# Nanobody variants against arsenate reductase

Target, arsenate reductase from the Rhizobium/Agrobacterium group: MSVMIYHNNRCSTSRAVLDIIREAGIEPIINDYMKTPPSHEEMLALLLAMDMSPRQLLRTKERVYLSLNLDDEKKTDREIIDAMLAHPELIERPIVVTEKGIKVCRPKTRVLELL

Starting nanobody, numbered sequentially along the chain: QVQLQESGGGLVQAGGSLRLSCTTSGFTFSKYVMSWFRQAPGEEREFVGAINWRSRFTDYADSVEGRFTISRDNAKNTFYLQMNSLKTEDTAVYYCARLLLGYINARDPIYVDVWGQGTQVTVSS

Predicted complex (target, then binder):
């Protein structure tokens, strides 16, 4: 089974989901999206596959959320996506990709739907 | 049996409008990302646009953005393409498509799981 995780090692949920994957006997492909942000096309595919709007993927607790005025409801989907690609800390994590689907695994047990 | 059936194609003058419909059966429509592709003679199938299953996000090819609108009605198992300001370049067979679960590129036809039979759209000058 091929598994990829968009992983942030500073995030306790991301670490816990990675542990669940490994405990299932799978070594996932680790996507270090903080160093190499998703491409625009990759982000579009993720949003479609997860049935999410760009705003549903935003982390509103980040300083950059306020500094870029992303709480302004007049911001377009393109502007929100561009902000996430420029500031990948804004992207909710972990995202797990398998042949069964793609999900933000919050709570961590959502990953079990993908394995 | 999974079926996708397009309708609403035809001949229209440049600047005109058409609305395509895709009626679906044999699967849980409300759980799938749906897309429109098109193919001109001698060309490869080209992405037109896609919509996720609760209409939370739509993606369009640059060539149609602002002119075409995708929508869906999950209660009717039906998927739509509203085409406005049509150009002769829009002449093609238009295909309704269901994307694979777990796909990684909605714009590449290799990730389409099921194709409709297609409906011809012809835009005359």
């Amino acid at each position: 089974m091929s598994v990829m995780i968009y992983h942030n090692n500073r995030c306790s949920t991301s670490r816990a989901v990675l542990d669940i994957i490994r405990e299932a006997g799978i070594e996932p492909i680790i996507n270090d999206y903080m160093k190499t942000p998703p491409s625009h096309e990759e982000m579009l595919a993720l949003l479609l596959a997860m049935d999410m709007s760009p705003r549903q993927l935003l982390r509103t607790k980040e300083r950059v959320y306020l500094s870029l005025n992303l709480d302004d409801e007049k911001k377009t989907d393109r502007e929100i996506i561009d902000a996430m690609l420029a500031h990948p800390e804004l992207i909710e994590r972990p995202i797990v990709v398998t042949e069964k689907g793609i999900k933000v695994c919050r709570p961590k047990t959502r990953v079990l739907e993908l394995l | 049996q999974v079926q996708l059936q397009e309708s609403g194609g035809g001949l229209v003058q440049a600047g005109g409008s058409l609305r395509l419909s895709c009626t679906t059966s044999g699967f849980t429509f409300s759980k799938y990302v749906m897309s429109w592709f098109r193919q001109a003679p001698g060309e490869e199938r080209e992405f037109v646009g896609a919509i996720n299953w609760r209409s939370r996000f739509t993606d369009y090819a640059d060539s149609v953005e602002g002119r075409f609108t995708i929508s869906r009605d999950n209660a009717k198992n039906t998927f739509y393409l509203q085409m406005n300001s049509l150009k002769t370049e829009d002449t093609a067979v238009y295909y309704c498509a269901r994307l694979l679960l777990g796909y990684i590129n909605a714009r590449d036809p290799i990730y389409v799981d099921v194709w409709g039979q297609g409906t011809q759209v012809t835009v005359s000058s």

Every structure and outcome here was predicted by computer, and nothing was measured at the bench.

## Trial 1: W53S

W53S, in CDR2, was predicted to be strongly beneficial and became the current lead. The tryptophan had rested against target D51 and hydrogen-bonded to it, partly through the binder's backbone. Serine gave up the packing but kept the hydrogen bonding. A small polar residue may suit the surroundings of this charged loop residue better than a bulky ring.

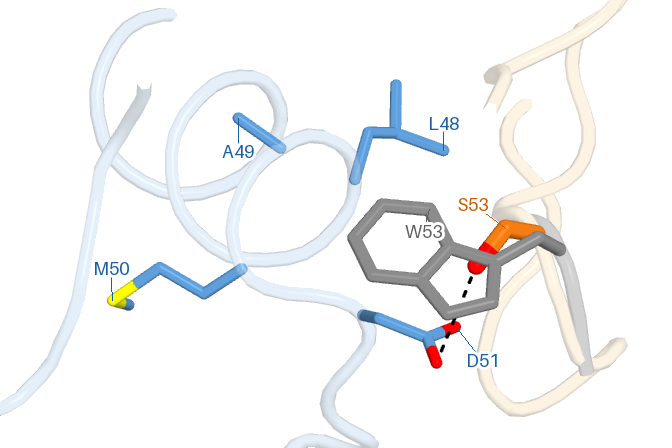
W53S beside target L48, A49, M50 and D51, with the old side chain in gray, the new one in orange and target residues in blue. Throughout, dashed lines are the polar contacts of just the one model drawn; the text follows the consensus of the predictions, so the two can differ.

## Trial 2: R56S

Predicted binding was weaker with R56S in CDR2, so the mutation was dropped. Arginine had lain along target D51, M52 and S53, whereas serine reached only the last of these. Binder F57 gained a contact with target D77, which apparently did not make up for the reduced coverage of the loop.

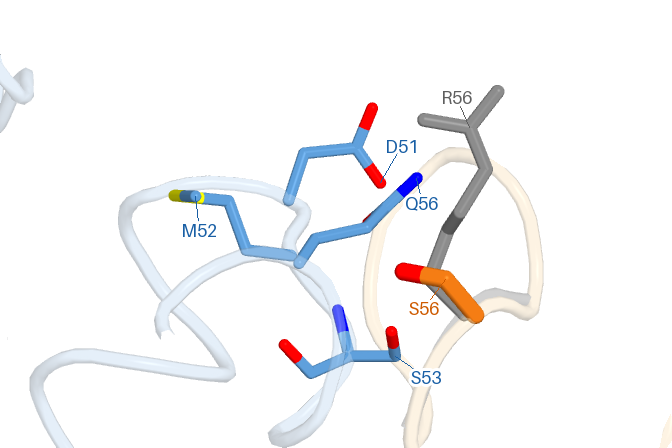
R56S with target D51, M52, S53 and Q56.

## Trial 3: N52S

The CDR2 variant N52S was predicted to bind much more tightly and replaced the current lead. Asparagine had hydrogen-bonded to the backbone of target L47 and M52. Serine bonded to target D51 instead, while staying in contact with both it and L48.

The neighbours adjusted too: binder R56 gained a backbone hydrogen bond to target D51, binder S53 lost its bonds to that residue, and binder R54 stopped packing against it. The shorter side chain may have let CDR2 settle more comfortably around the aspartate.

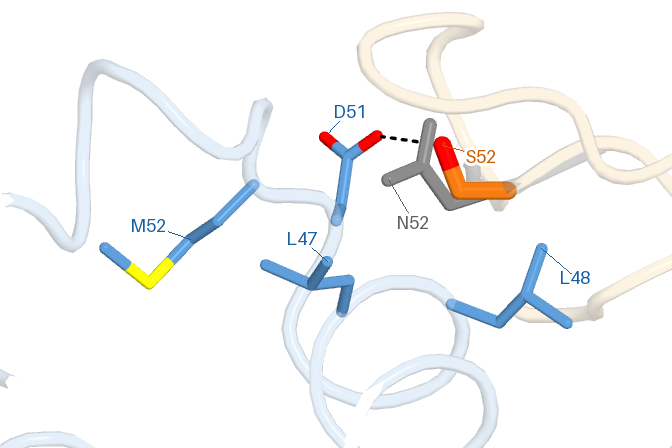
N52S among target L47, L48, D51 and M52.

## Trial 4: Y103A

Y103A, in CDR3, made predicted binding stronger and joined W53S and N52S in the current lead. The tyrosine, which contacted target A49 in the starting design, had by now shifted against target E42, L46, V97 and I102. Alanine only grazed target A45, A49 and I102, but binder L101 now met target K100, and binder I104 met target V97. Removing the ring probably made room for these neighbours to reach the target.

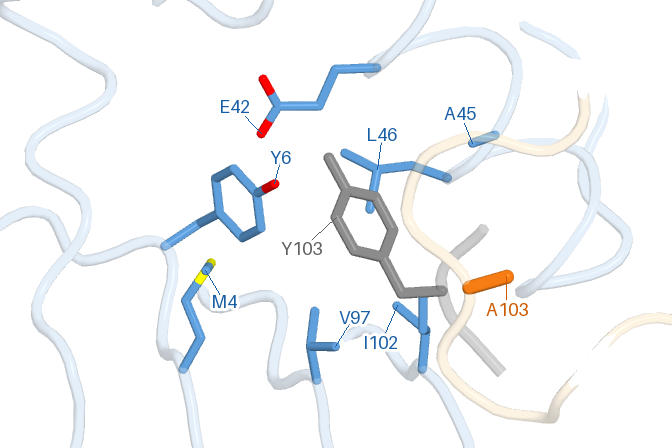
Y103A with nearby target residues, including E42, A45, L46, V97 and I102.

## Trial 5: F57R

F57R was predicted to be highly deleterious and was rejected. This CDR2 phenylalanine had occupied a hydrophobic patch formed by target L44, L47, L48, P54 and I81. Arginine reached target M52 and formed a salt bridge with D77, but lost L44 and I81. Binder A50 and D59 also came away from target L48 and L44, respectively, although binder R56 gained contacts. The new polar interactions seemed a poor exchange for an aromatic ring among nonpolar side chains.

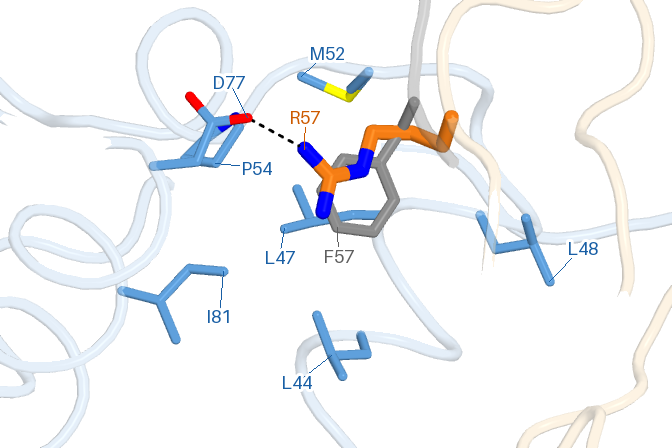
F57R with target L44, L47, L48, M52, P54, D77 and I81.

## Trial 6: D59G

D59G, in CDR2, was predicted to be neutral, and the current lead stood. Aspartate had leaned on target L44, while glycine only brushed L44 and L48. Binder R107 picked up a contact with target E41. Either the aspartate contributed little or the new contact offset its loss.

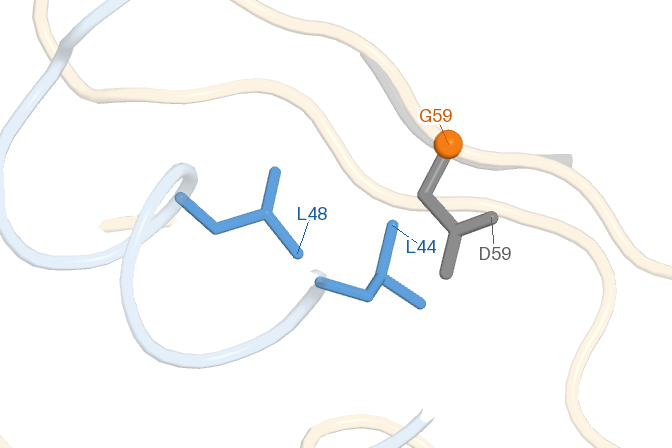
D59G near target L44 and L48.

## Trial 7: R54N

Predicted binding hardly changed with R54N, which was not kept. Both residues hydrogen-bonded to target D51 through the CDR2 backbone, an interaction that evidently did not need the arginine side chain.

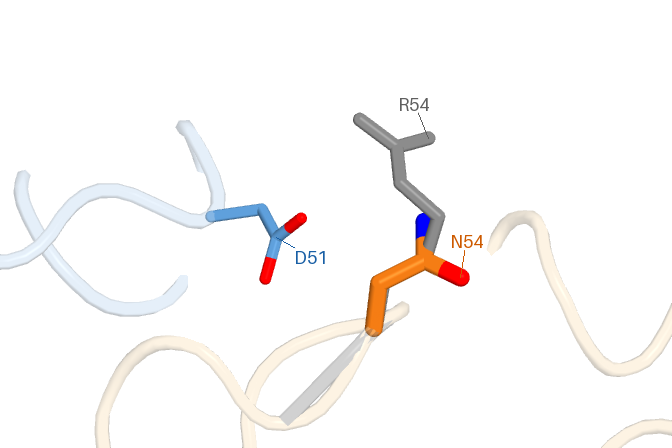
R54N next to target D51.

## Trial 8: R54S

R54S was also neutral in the prediction and was set aside. Serine preserved the backbone bond to target D51 and added a further hydrogen bond, and binder S53 bonded to the same aspartate. Such bonds may gain little when they merely replace bonds to water.

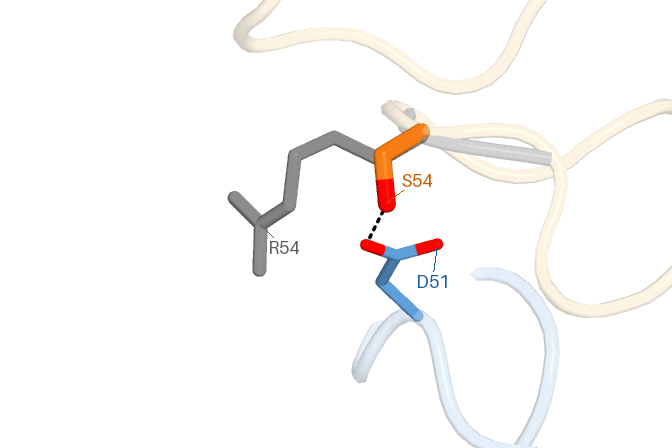
R54S next to target D51.

## Trial 9: S52R

With S52R, the nanobody was predicted to bind far more weakly, so serine stayed. It had fitted against target L48 and D51 and hydrogen-bonded to the latter. The arginine variant could not be placed reliably on the target, leaving its contacts unknown. Limited space is a plausible explanation, and would also fit the advantage of serine over asparagine.

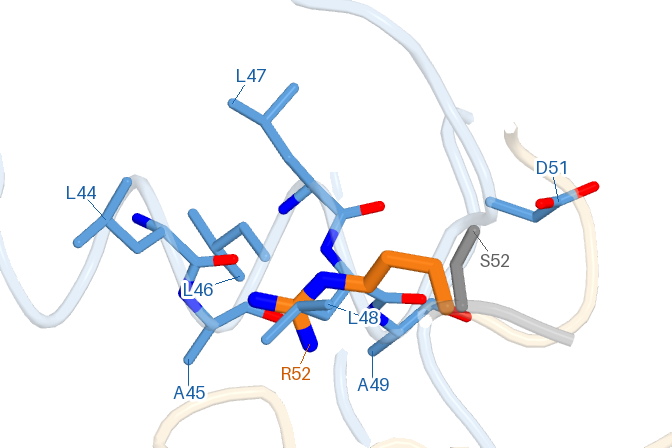
S52R overlaid on the earlier design's pose, with target L44 through A49 and D51.

## Trial 10: I104L

The CDR3 mutation I104L left predicted binding about the same and was not adopted. Isoleucine had contacted target V97, and leucine extended this to M4 and L46. The wider hydrophobic footprint brought no clear advantage, for reasons the contacts did not reveal.

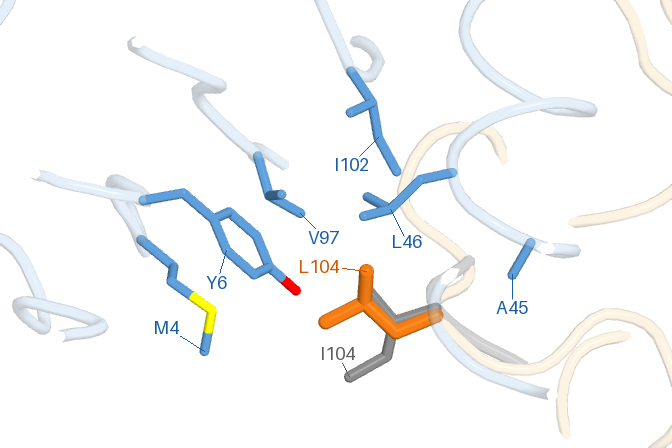
I104L with target M4, Y6, A45, L46, V97 and I102.

## Trial 11: V33T

V33T, in CDR1, was predicted to be neutral, and valine was retained. Threonine, which has nearly the same shape, maintained the contact with target L48 and added a hydrogen bond to its backbone. That bond may only have repaid the cost of taking a hydroxyl out of water.

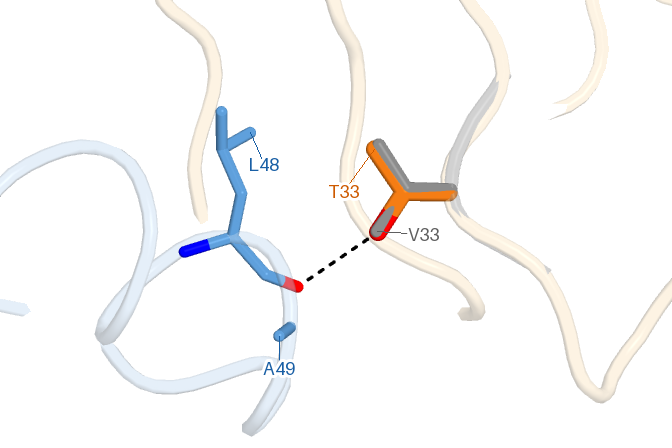
V33T beside target L48 and A49.

## Trial 12: A106W

Predicted binding was much weaker with A106W in CDR3, and the variant was discarded. Alanine had only skimmed target A45 and L48, whereas tryptophan pressed against both and against L44. Meanwhile, binder D59, L101 and I104 lost their respective contacts with target L44, K100 and V97. The large ring probably acted as a wedge, gaining local contact while lifting other parts of the binder away.

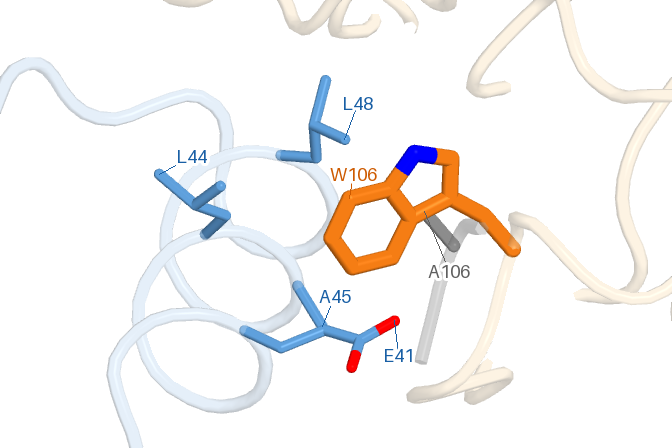
A106W with target E41, L44, A45 and L48.

## Trial 13: R54Y

R54Y made no appreciable difference to predicted binding and was not carried forward. Tyrosine kept the backbone hydrogen bond to target D51, and binder S55 gained a similar one. With arginine, asparagine, serine and tyrosine all faring alike, this position appeared to contribute mainly through its backbone.

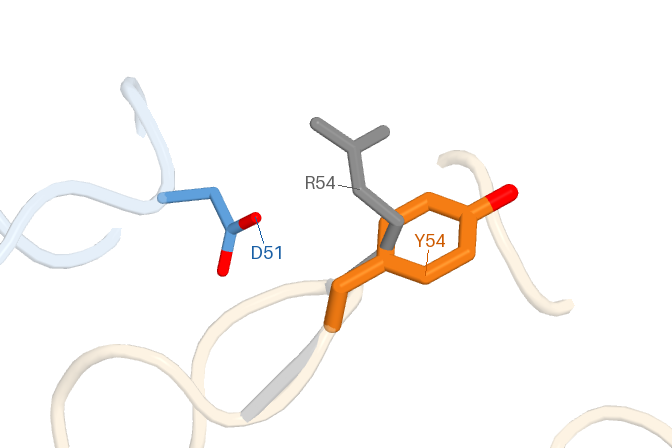
R54Y next to target D51.

## Trial 14: I104V

I104V was predicted to be neutral, leaving the current lead in place. Though shorter than isoleucine, valine still reached target V97. All the aliphatic residues tried here shared that contact, which may explain their similar results.

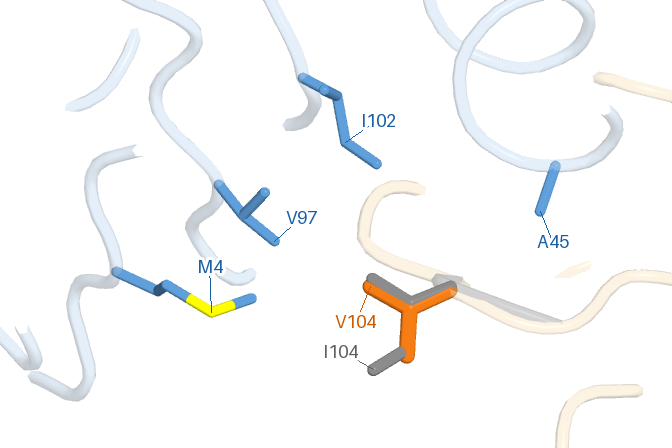
I104V with target M4, A45, V97 and I102.

## Trial 15: R56Q

The R56Q variant was predicted to bind about as tightly as the current lead and did not replace it. Like arginine, glutamine lay against target D51 and M52 and made a backbone hydrogen bond to D51. Binder S55 added a backbone bond to that aspartate, and binder R107 reached target E41. Side-chain length therefore seemed more important here than positive charge, although serine had been tried in an earlier lead.

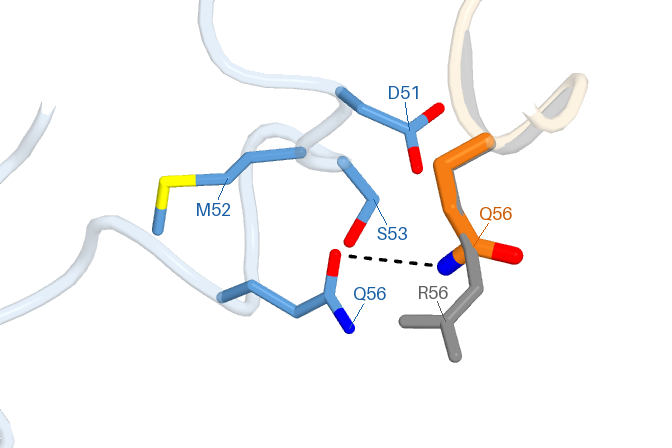
Binder R56Q with target D51, M52, S53 and Q56.

## Trial 16: G102A

G102A, in CDR3, had a neutral predicted effect and was left out. Glycine had made only glancing contact with target V97, T98, G101 and I102. Alanine was similarly peripheral, brushing target E99 in place of G101, so the added methyl seemed to find little to engage.

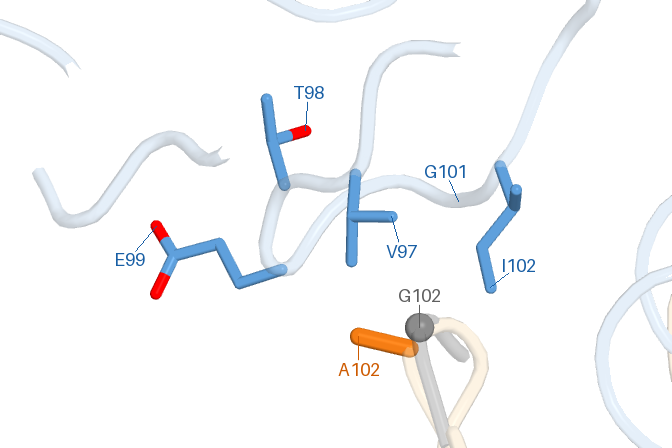
G102A near target V97, T98, E99, G101 and I102.

## Trial 17: N105D

Predicted binding was essentially unchanged by N105D, and the current lead was kept. The CDR3 asparagine had lightly touched target E41 and A45, and aspartate grazed only A45. With so little contact, the new negative charge probably had little influence.

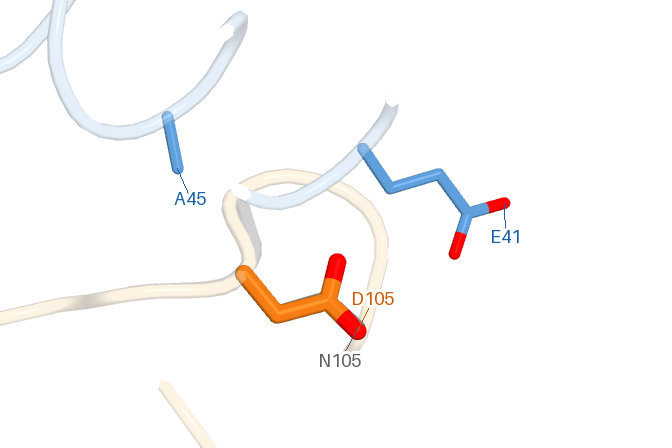
N105D near target E41 and A45.

## The best design

The best design combined N52S, W53S and Y103A. Its interface was modelled with confidence, and it was predicted to bind far more tightly than the starting nanobody.

Final sequence: QVQLQESGGGLVQAGGSLRLSCTTSGFTFSKYVMSWFRQAPGEEREFVGAISSRSRFTDYADSVEGRFTISRDNAKNTFYLQMNSLKTEDTAVYYCARLLLGAINARDPIYVDVWGQGTQVTVSS

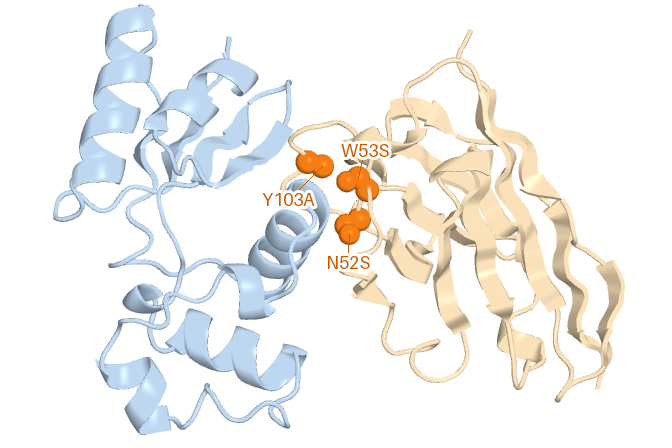
The whole final complex, with the target in pale blue, the binder in pale orange and the side chains changed by N52S, W53S and Y103A as orange spheres.

## What this target wants from a binder

The predictions favored an interface carried largely by CDR2. Binder F57 supplied an aromatic ring for the hydrophobic patch around target L44, L47 and L48, with binder V33 and A50 also meeting L48. Nearby, target D51 accepted hydrogen bonds from binder S52 and the backbone at positions 54 and 56. Small serines were preferred at binder positions 52 and 53, while 56 suited a longer side chain such as arginine or glutamine.

In CDR3, the predictions favored alanine over large aromatics at positions 103 and 106, apparently allowing binder L101 and an aliphatic residue at 104 to reach target K100 and V97. Binder positions 33, 54, 59, 102 and 105 tolerated the substitutions tried without improving.

The changes to avoid, by these predictions, were arginine at binder position 52 or 57, shortening 56 to serine, and bulky rings at 53, 103 or 106. Extra contacts at a single position were a poor guide to the outcome, so each mutation was best judged by what happened across the whole interface.